Client: The target is the PTS mannose transporter subunit IIAB from an Erysipelotrichaceae bacterium.

Target sequence: MLITKESILLQCSITEKEQIIRSMAEHALQINRISEVEPFVQAVLHREAEFSTGVGYGIAIPHGKSHVVKEAFVLFCRVEHVDWTSLDGTDVDMIFMIGVPEVDSSNEHLKILALLSRKLMKDEFRQALRVAGSEDEVMDVLAKWEII

Starting minibinder: SMSLKELIELLRKVVRRILRKNKEGRKVFEELEELVEEFEETEDEEEKDELIDEIIDKGEELMEYILQSIDLLLLILAIRIRVEKRREQ

The predicted pose of the binder on its target:
Amino acid sequence: MLITKESILLQCSITEKEQIIRSMAEHALQINRISEVEPFVQAVLHREAEFSTGVGYGIAIPHGKSHVVKEAFVLFCRVEHVDWTSLDGTDVDMIFMIGVPEVDSSNEHLKILALLSRKLMKDEFRQALRVAGSEDEVMDVLAKWEII
Amino acid sequence: SMSLKELIELLRKVVRRILRKNKEGRKVFEELEELVEEFEETEDEEEKDELIDEIIDKGEELMEYILQSIDLLLLILAIRIRVEKRREQ
């Protein structure tokens, strides 16, 4: 499963973009999605430097392709109004981090991102993700909205 | 912060990067760009409507050559959000 309860991070008090990216990468290591933190963090920061992954509605999608990624993965993290230098100039409070291996992998993360992108246009979906009180509740929201 | 025009230019650059090694896809994309230029230069509303139909048809043809990428999906989302916010005005 590309997204499980382990993919969901609801207790993040970090308020700076690069520290959040590092914290999420450390979690990816802890749940065995990557083999090393630093190469993945550098891949994500390198991509972020091209143009911000903050797309609006409080959403950022940091991502990186790296040899340390074992299988493509998605992490969801809630944060408190972080400056992501977003494309529309607004702060971020929801982050979907995507890791991609350098060798050929499935496209399941792209299918999930495409579905997610359509649902994120709905206020009800965004609000449900923001108010969910537990990782189980986030998983229930994702299932109800047919992301998983 | 990027304007909608700048976001569209960034999208064009990402599409060109995806199509770098696909001659047929690049040709389709160039034809689409020519139709968009024609639409921007034309003032007659009936001709604009015809060009919109051609742009949509060419866009559908282009889809056969574009591999989905995280950046393509991300920019489409950013543009959708910007357009939706304009409509709320």
């Amino acid at each position: 499963m590309l997204i499980t309860k382990e993919s969901i991070l609801l207790q993040c008090s970090i308020t700076e973009k690069e520290q959040i990216i590092r914290s999420m990468a450390e979690h990816a290591l802890q749940i065995n999605r990557i083999s090393e933190v630093e190469p993945f963090v550098q891949a994500v920061l390198h991509r972020e430097a091209e143009f911000s992954t903050g797309v609006g509605y409080g959403i950022a999608i940091p991502h990186g392709k790296s040899h340390v990624v074992k299988e493509a993965f998605v992490l969801f993290c809630r944060v408190e109004h972080v400056d992501w230098t977003s494309l529309d100039g607004t702060d971020v409070d929801m982050i979907f981090m995507i890791g991609v291996p350098e060798v050929d992998s499935s496209n399941e993360h792209l299918k999930i991102l495409a579905l997610l992108s359509r649902k994120l246009m709905k206020d009800e979906f965004r609000q449900a993700l923001r108010v969910a009180g537990s990782e189980d509740e986030v998983m229930d929201v994702l299932a109800k909205w047919e992301i998983i | 912060s990027m304007s909608l025009k700048e976001l569209i230019e960034l999208l064009r650059k990402v599409v060109r990067r995806i199509l770098r090694k696909n001659k047929e896809g690049r040709k389709v994309f160039e034809e689409l760009e020519e139709l968009v230029e024609e639409f921007e230069e034309t003032e007659d509303e009936e001709e604009k409507d015809e060009l919109i139909d051609e742009i949509i048809d060419k866009g559908e043809e282009l889809m056969e050559y574009i591999l989905q990428s995280i950046d393509l999906l991300l920019l489409i989302l950013a543009i959708r959000i910007r357009v939706e916010k304009r409509r709320e005005q």

Consultant: All structures here are computed rather than measured, as is every verdict on whether a substitution strengthens, weakens or preserves binding.

Client: In the binder's fourth helix, L77 rests against the target's V55, S117 and M121. What does L77→E do?

Consultant: Predicted binding is greatly reduced, and no reliable bound structure emerges. This largely nonpolar patch probably cannot compensate for burying a carboxylate. The starting design remains the incumbent.

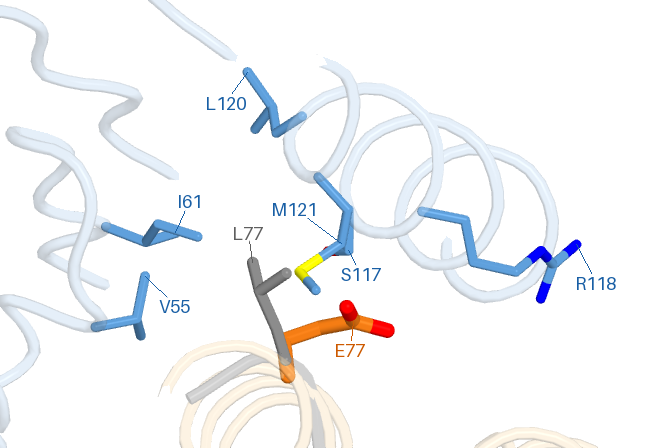
L77→E near target V55, S117 and M121, with the old side chain gray, the new one orange and target residues blue. These views use one predicted model apiece and draw its polar contacts as dashes; the text goes by what most predictions agree on, which may be fewer bonds.

Client: What about L10→E/R80→M/E84→Q? Binder L10 lies against target F51, while R80 and E84 both touch target M121, with R80 also near target R118.

Consultant: Predicted binding is improved, making this the incumbent. E10 only grazes F51. M80 keeps the M121 contact without putting a positive charge beside R118, and Q84 hydrogen-bonds to target Y57 and the M121 backbone. The binder's third helix also gains contacts with target S117, R118 and M121. Less repulsion and added hydrogen bonds could both help, but no substitution is isolated.

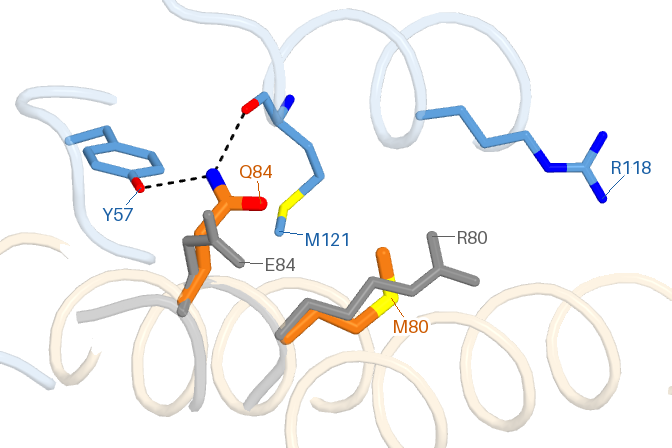
R80→M and E84→Q with target Y57, R118 and M121.

Client: In that third helix, E64 forms a salt bridge with target R118. How does E64→D fare?

Consultant: It is expected to enhance affinity and is carried forward. D64 makes the same salt bridge, so the contacts do not explain the gain. Perhaps the shorter side chain gives up less freedom on pairing.

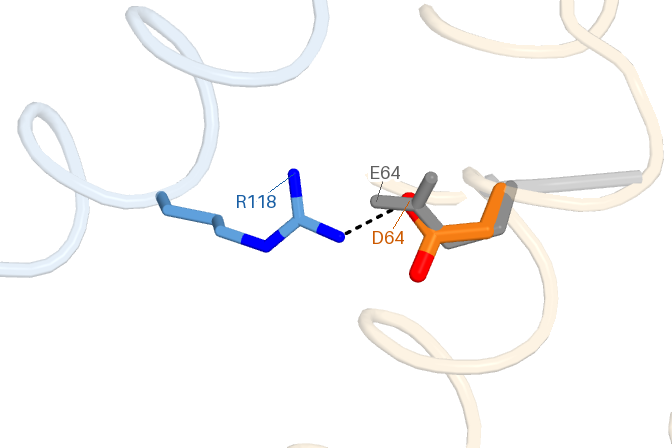
E64→D beside target R118.

Client: And L74→E? This fourth-helix leucine sits against target T53, V55, I61 and L113.

Consultant: That is predicted to be strongly deleterious. E74 forms a salt bridge with target R47 and touches F51, but loses L113, and binder L67 leaves target L110 and K111. The ion pair probably cannot repay the cost of placing a charge among hydrophobic side chains.

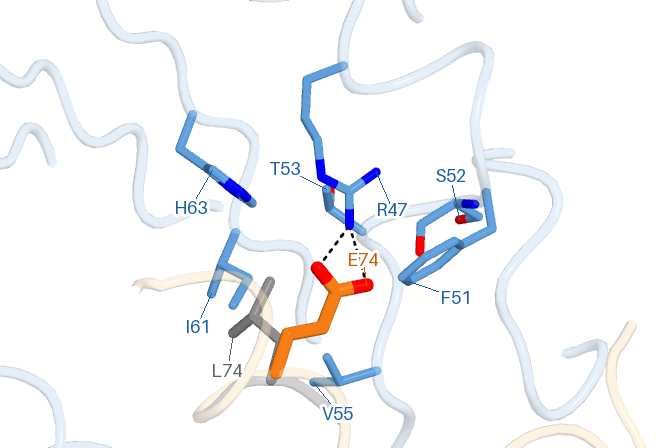
L74→E among target R47, F51, T53, V55 and I61.

Client: Binder E60 packs against target R118 and shares a backbone hydrogen bond with it, while D64 pairs with its charge. What follows from E60→D/D64→E?

Consultant: Predicted binding is reduced, although both new residues form salt bridges with R118. The backbone hydrogen bond is lost, and the earlier favorable substitution at 64 is reversed. Either could contribute, so D60 cannot be judged separately.

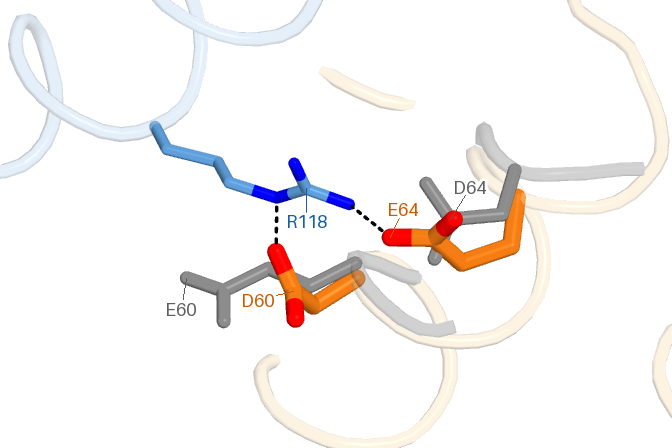
E60→D and D64→E around target R118.

Client: Consider E60→Y/M80→F/E88→A. Binder E60 meets target R118, M80 touches target M121, and the binder's E88 hydrogen-bonds to target Y57.

Consultant: The set is predicted to impair binding severely. Y60 and F80 keep their partners, but the hydrogen bonds at 60 and 88 disappear, as do third-helix contacts with target S117 and M121. The bulky rings may push that helix away, though their effect cannot be separated from that of A88.

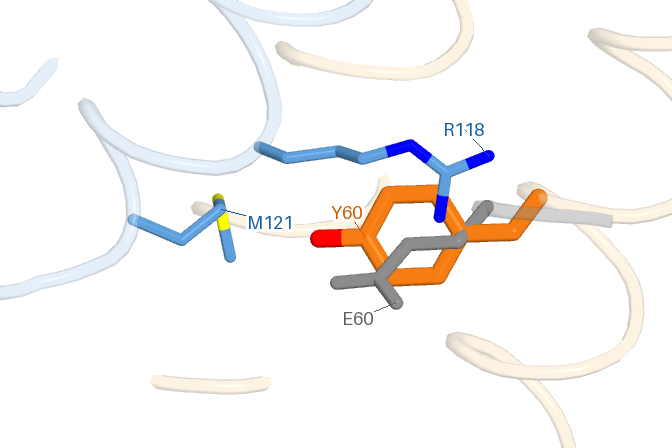
E60→Y near target R118 and M121.

Client: How about L67→F/L74→M/L77→D? Binder L67, in a loop, touches target L110 and K111, while L74 and L77 flank target V55.

Consultant: Expected affinity falls sharply, with no dependable placement of the binder. Another acid at 77 is a likely cause, given the glutamate result, but the other substitutions may add to it.

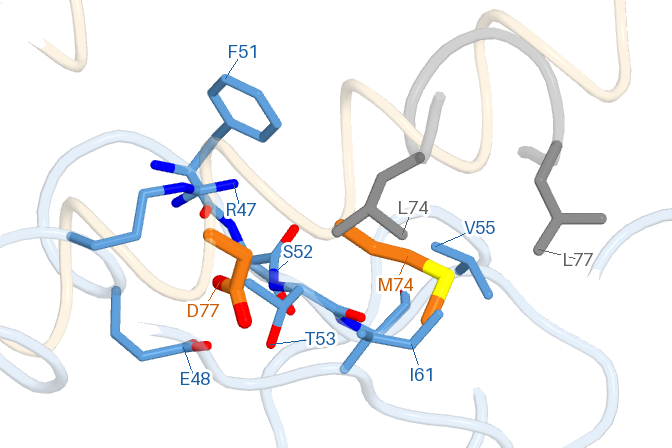
L74→M and L77→D laid onto the incumbent's pose, near target F51, T53, V55 and I61.

Client: Binder R82 hydrogen-bonds to the backbone of target L87 and leans on target D88. What happens with R82→K?

Consultant: It is predicted to impair binding. K82 hardly reaches either residue, while binder S1 picks up a hydrogen bond to the L87 backbone. The charge is unchanged, and these small rearrangements offer no firm explanation.

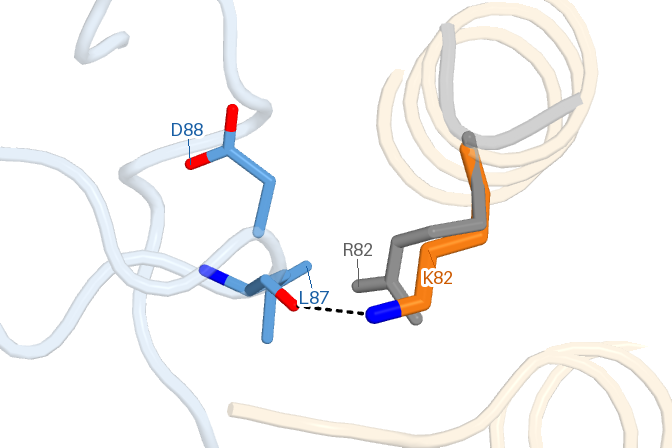
R82→K beside target L87 and D88.

Client: Take L77→K/Q84→H. Both original residues touch target M121, and Q84 also hydrogen-bonds to its backbone and to target Y57.

Consultant: Predicted binding is much reduced, and the complex cannot be modelled with confidence. A positive charge may suit the patch around binder position 77 no better than a negative one, although H84 could share the blame.

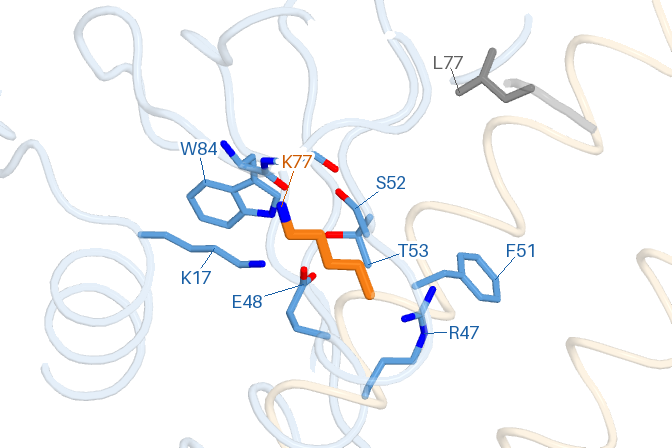
L77→K laid onto the incumbent's pose, with target R47, F51 and T53.

Client: And L75→S/L77→E, where L75 covers target F51 and L77 meets target V55, S117 and M121?

Consultant: The pair is expected to reduce affinity greatly, leaving no credible bound arrangement. E77 had that effect alone, so this says little about serine at 75.

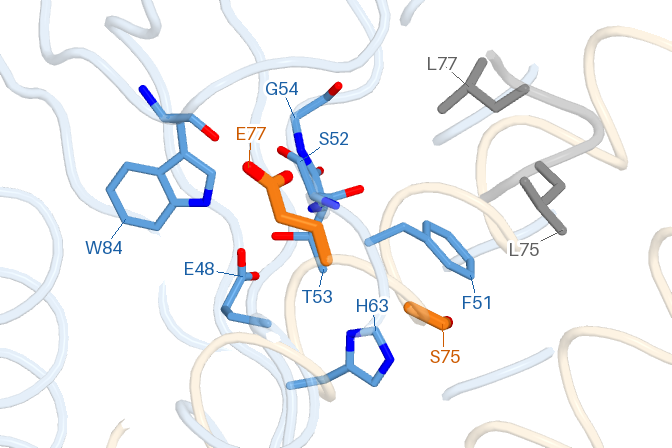
L75→S and L77→E laid onto the incumbent's pose, near target F51, T53 and H63.

Client: What does L67→I do to the loop residue that touches target L110 and K111?

Consultant: It is predicted to be highly deleterious. I67 keeps L110 but loses K111, which seems little for so large an effect. Isoleucine branches next to the backbone and may not suit the loop's shape.

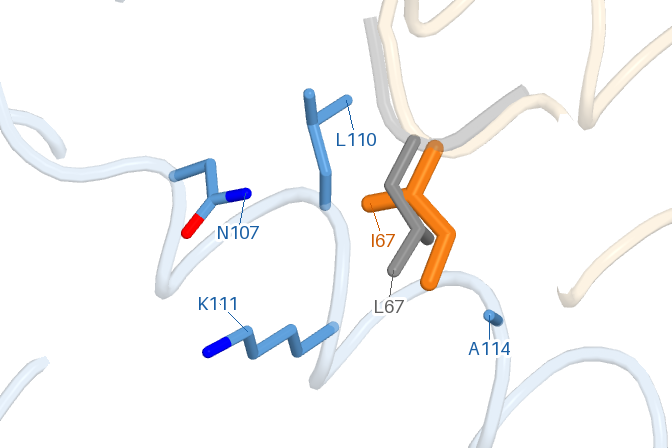
L67→I near target N107, L110 and K111.

Client: How does L7→N/L67→K/L77→Y compare? L7, in the first helix, contacts target L87; L67 meets target L110 and K111; L77 lies on the V55 patch.

Consultant: Predicted binding is far weaker, and the binder's position becomes uncertain. N7 removes a hydrophobic side chain, K67 could repel K111, and Y77 may be too bulky. None can be singled out.

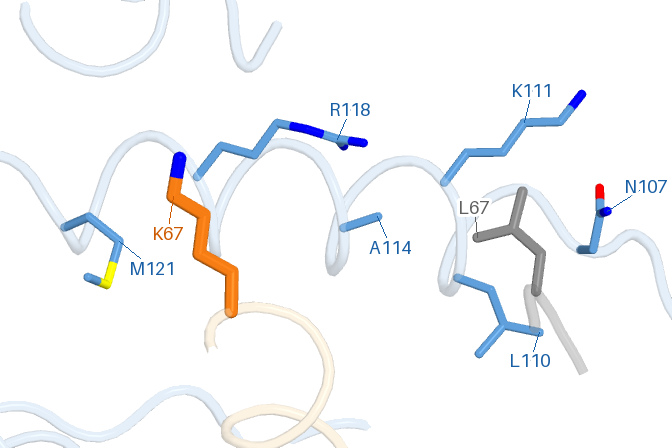
L67→K laid onto the incumbent's pose, near target N107, L110 and K111.

Client: Consider L73→R/A78→S/R82→Q in the fourth helix. L73 touches target L110 and L113, A78 touches target V55, and R82 meets target L87 and D88.

Consultant: Predicted binding is essentially unchanged, so the incumbent stays. R73 lies against target L113 and A114, S78 shifts to L87, and Q82 preserves the hydrogen bond to the L87 backbone. Arginine's long hydrocarbon stem may stand in for leucine, though gains and losses could also cancel.

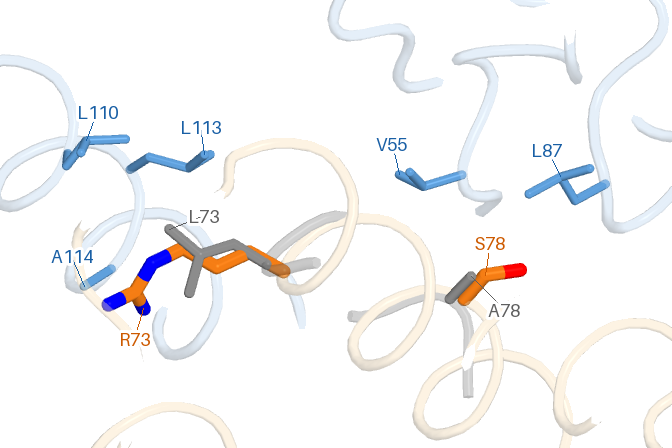
L73→R and A78→S with target V55, L87, L113 and A114.

Client: What about L67→M/L77→E/E88→M? These replace the binder's contacts with target L110 and K111, the V55 patch, and Y57, respectively.

Consultant: A large loss of affinity is expected, again without a trustworthy complex. E77 is probably sufficient to explain it, which leaves both methionines unjudged.

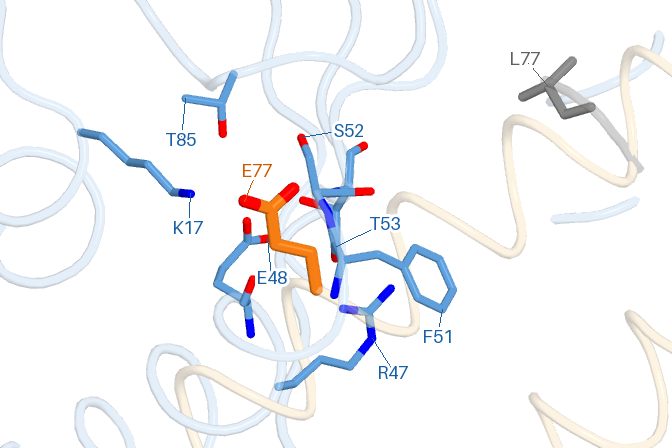
L77→E laid onto the incumbent's pose, with target R47, F51 and T53.

Client: And I70→N/I81→F/K85→H? Binder I70 nestles among target H63, I98, H109, L110 and L113. I81 covers target V55, G56 and Y57, and K85 touches Y57 and pairs with target D88.

Consultant: Together they are predicted to impair binding. F81 additionally reaches target I59, L120 and M121, but N70 retains only H63 and L113. H85 makes a backbone hydrogen bond with Y57 and loses the salt bridge. The lost hydrophobic packing and ion pair may outweigh whatever the ring adds.

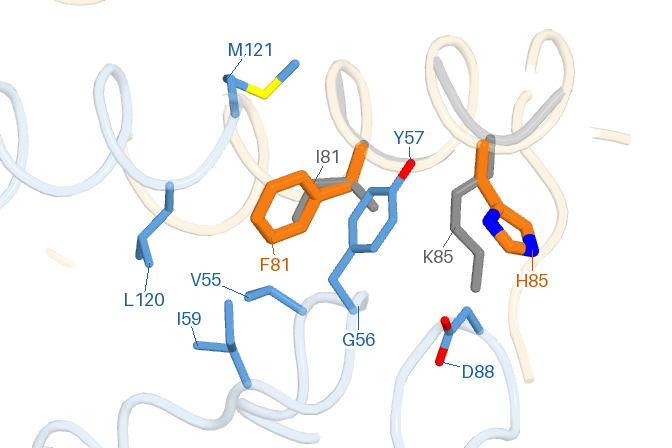
I81→F and K85→H with target V55, Y57, D88 and M121.

Client: Binder M2 packs against target L87, with a hydrogen bond between their backbones, and M80 rests on target M121. What comes of M2→I/M80→L?

Consultant: Predicted binding is reduced. Both new residues keep those interactions, and only binder R82's contact with target D88 is lost. That does not clearly explain the result, though branched side chains may fit less comfortably than flexible methionine.

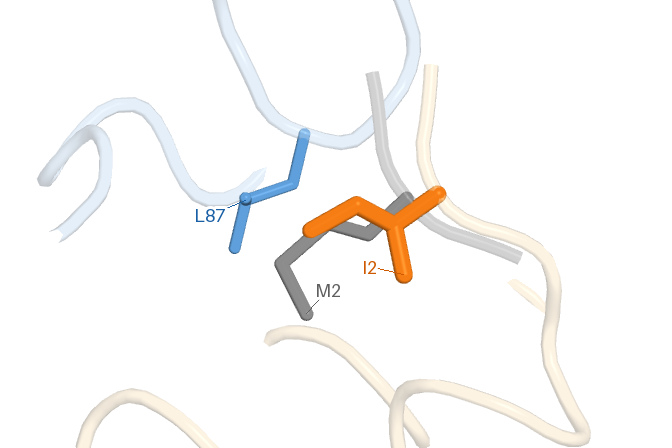
M2→I beside target L87.

Client: How does E60→D/L72→A fare? E60 has its packing and backbone hydrogen bond with target R118, while L72, in the fourth helix, has no lasting target contact.

Consultant: Predicted binding is greatly improved, and this becomes the incumbent. D60 keeps both interactions and adds a salt bridge with R118, which binder M63 now also touches. With D64 retained this time, two aspartates may hold the arginine especially well. A72 makes no steady target contact but could act through the binder's own packing, so the credit belongs to the pair.

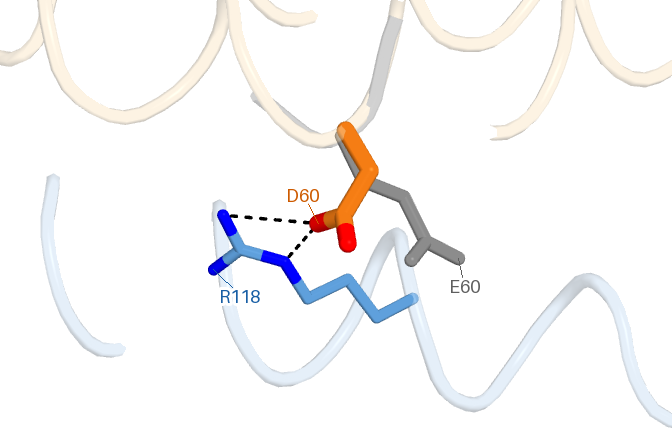
E60→D beside target R118.

Client: What about D71→K/R82→F/E88→D? Binder D71 pairs with target R47, hydrogen-bonds to H63 and touches F51, close to the like-charged E50. R82 meets target L87 and D88, and binder E88 hydrogen-bonds to target Y57.

Consultant: The combination is predicted to be roughly neutral and is not carried forward. K71 forms a salt bridge with E50 and still touches F51. F82 has no stable target contact, and the binder's D88 only brushes Y57. With both charges available on the target, position 71 may simply switch partners. R82's contacts appear dispensable here, unless K71 offsets their loss.

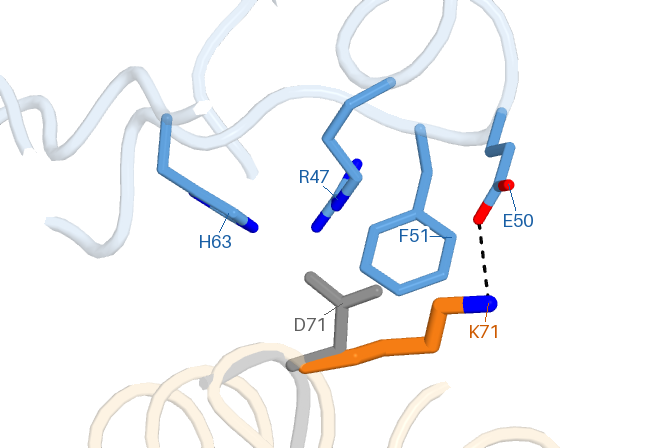
D71→K among target R47, E50, F51 and H63.

Client: Which design is best overall?

Consultant: The one carrying L10→E/E60→D/E64→D/L72→A/R80→M/E84→Q. Its interface is modelled with confidence, and its predicted binding is much improved over the start.

Final sequence: SMSLKELIEELRKVVRRILRKNKEGRKVFEELEELVEEFEETEDEEEKDELIDEIIDKGDELMDYILQSIDALLLILAIMIRVQKRREQ

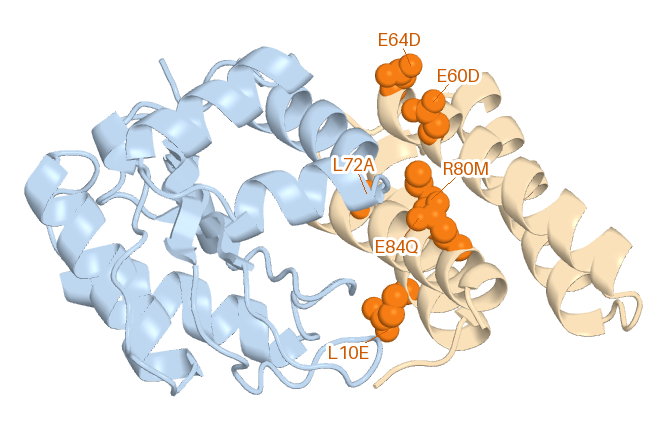
The whole final complex, with the target pale blue, the binder pale orange and side chains that differ from the start as orange spheres.

Client: What does this target want from a binder?

Consultant: The predictions favor a hydrophobic face on the fourth helix, with L74 and L77 against the target surface around V55, flanked by I70, L75 and I81. They also favor leucine in the loop at 67, beside target K111.

Around that core, the preferred arrangement has aspartates at binder positions 60 and 64 facing target R118, methionine at 80 against target M121, and glutamine at 84 bonding to target Y57 and the M121 backbone. Of these, only D64 is assessed alone. Binder positions 71, 73 and 78 look more tolerant, at least in combination, while the evidence at 82 is mixed.

The predictions argue most clearly against an acid at 74, even one that gains a salt bridge, against charge at 77, and against isoleucine at 67. Similar side chains are not automatically interchangeable here, so length and branching deserve as much attention as charge.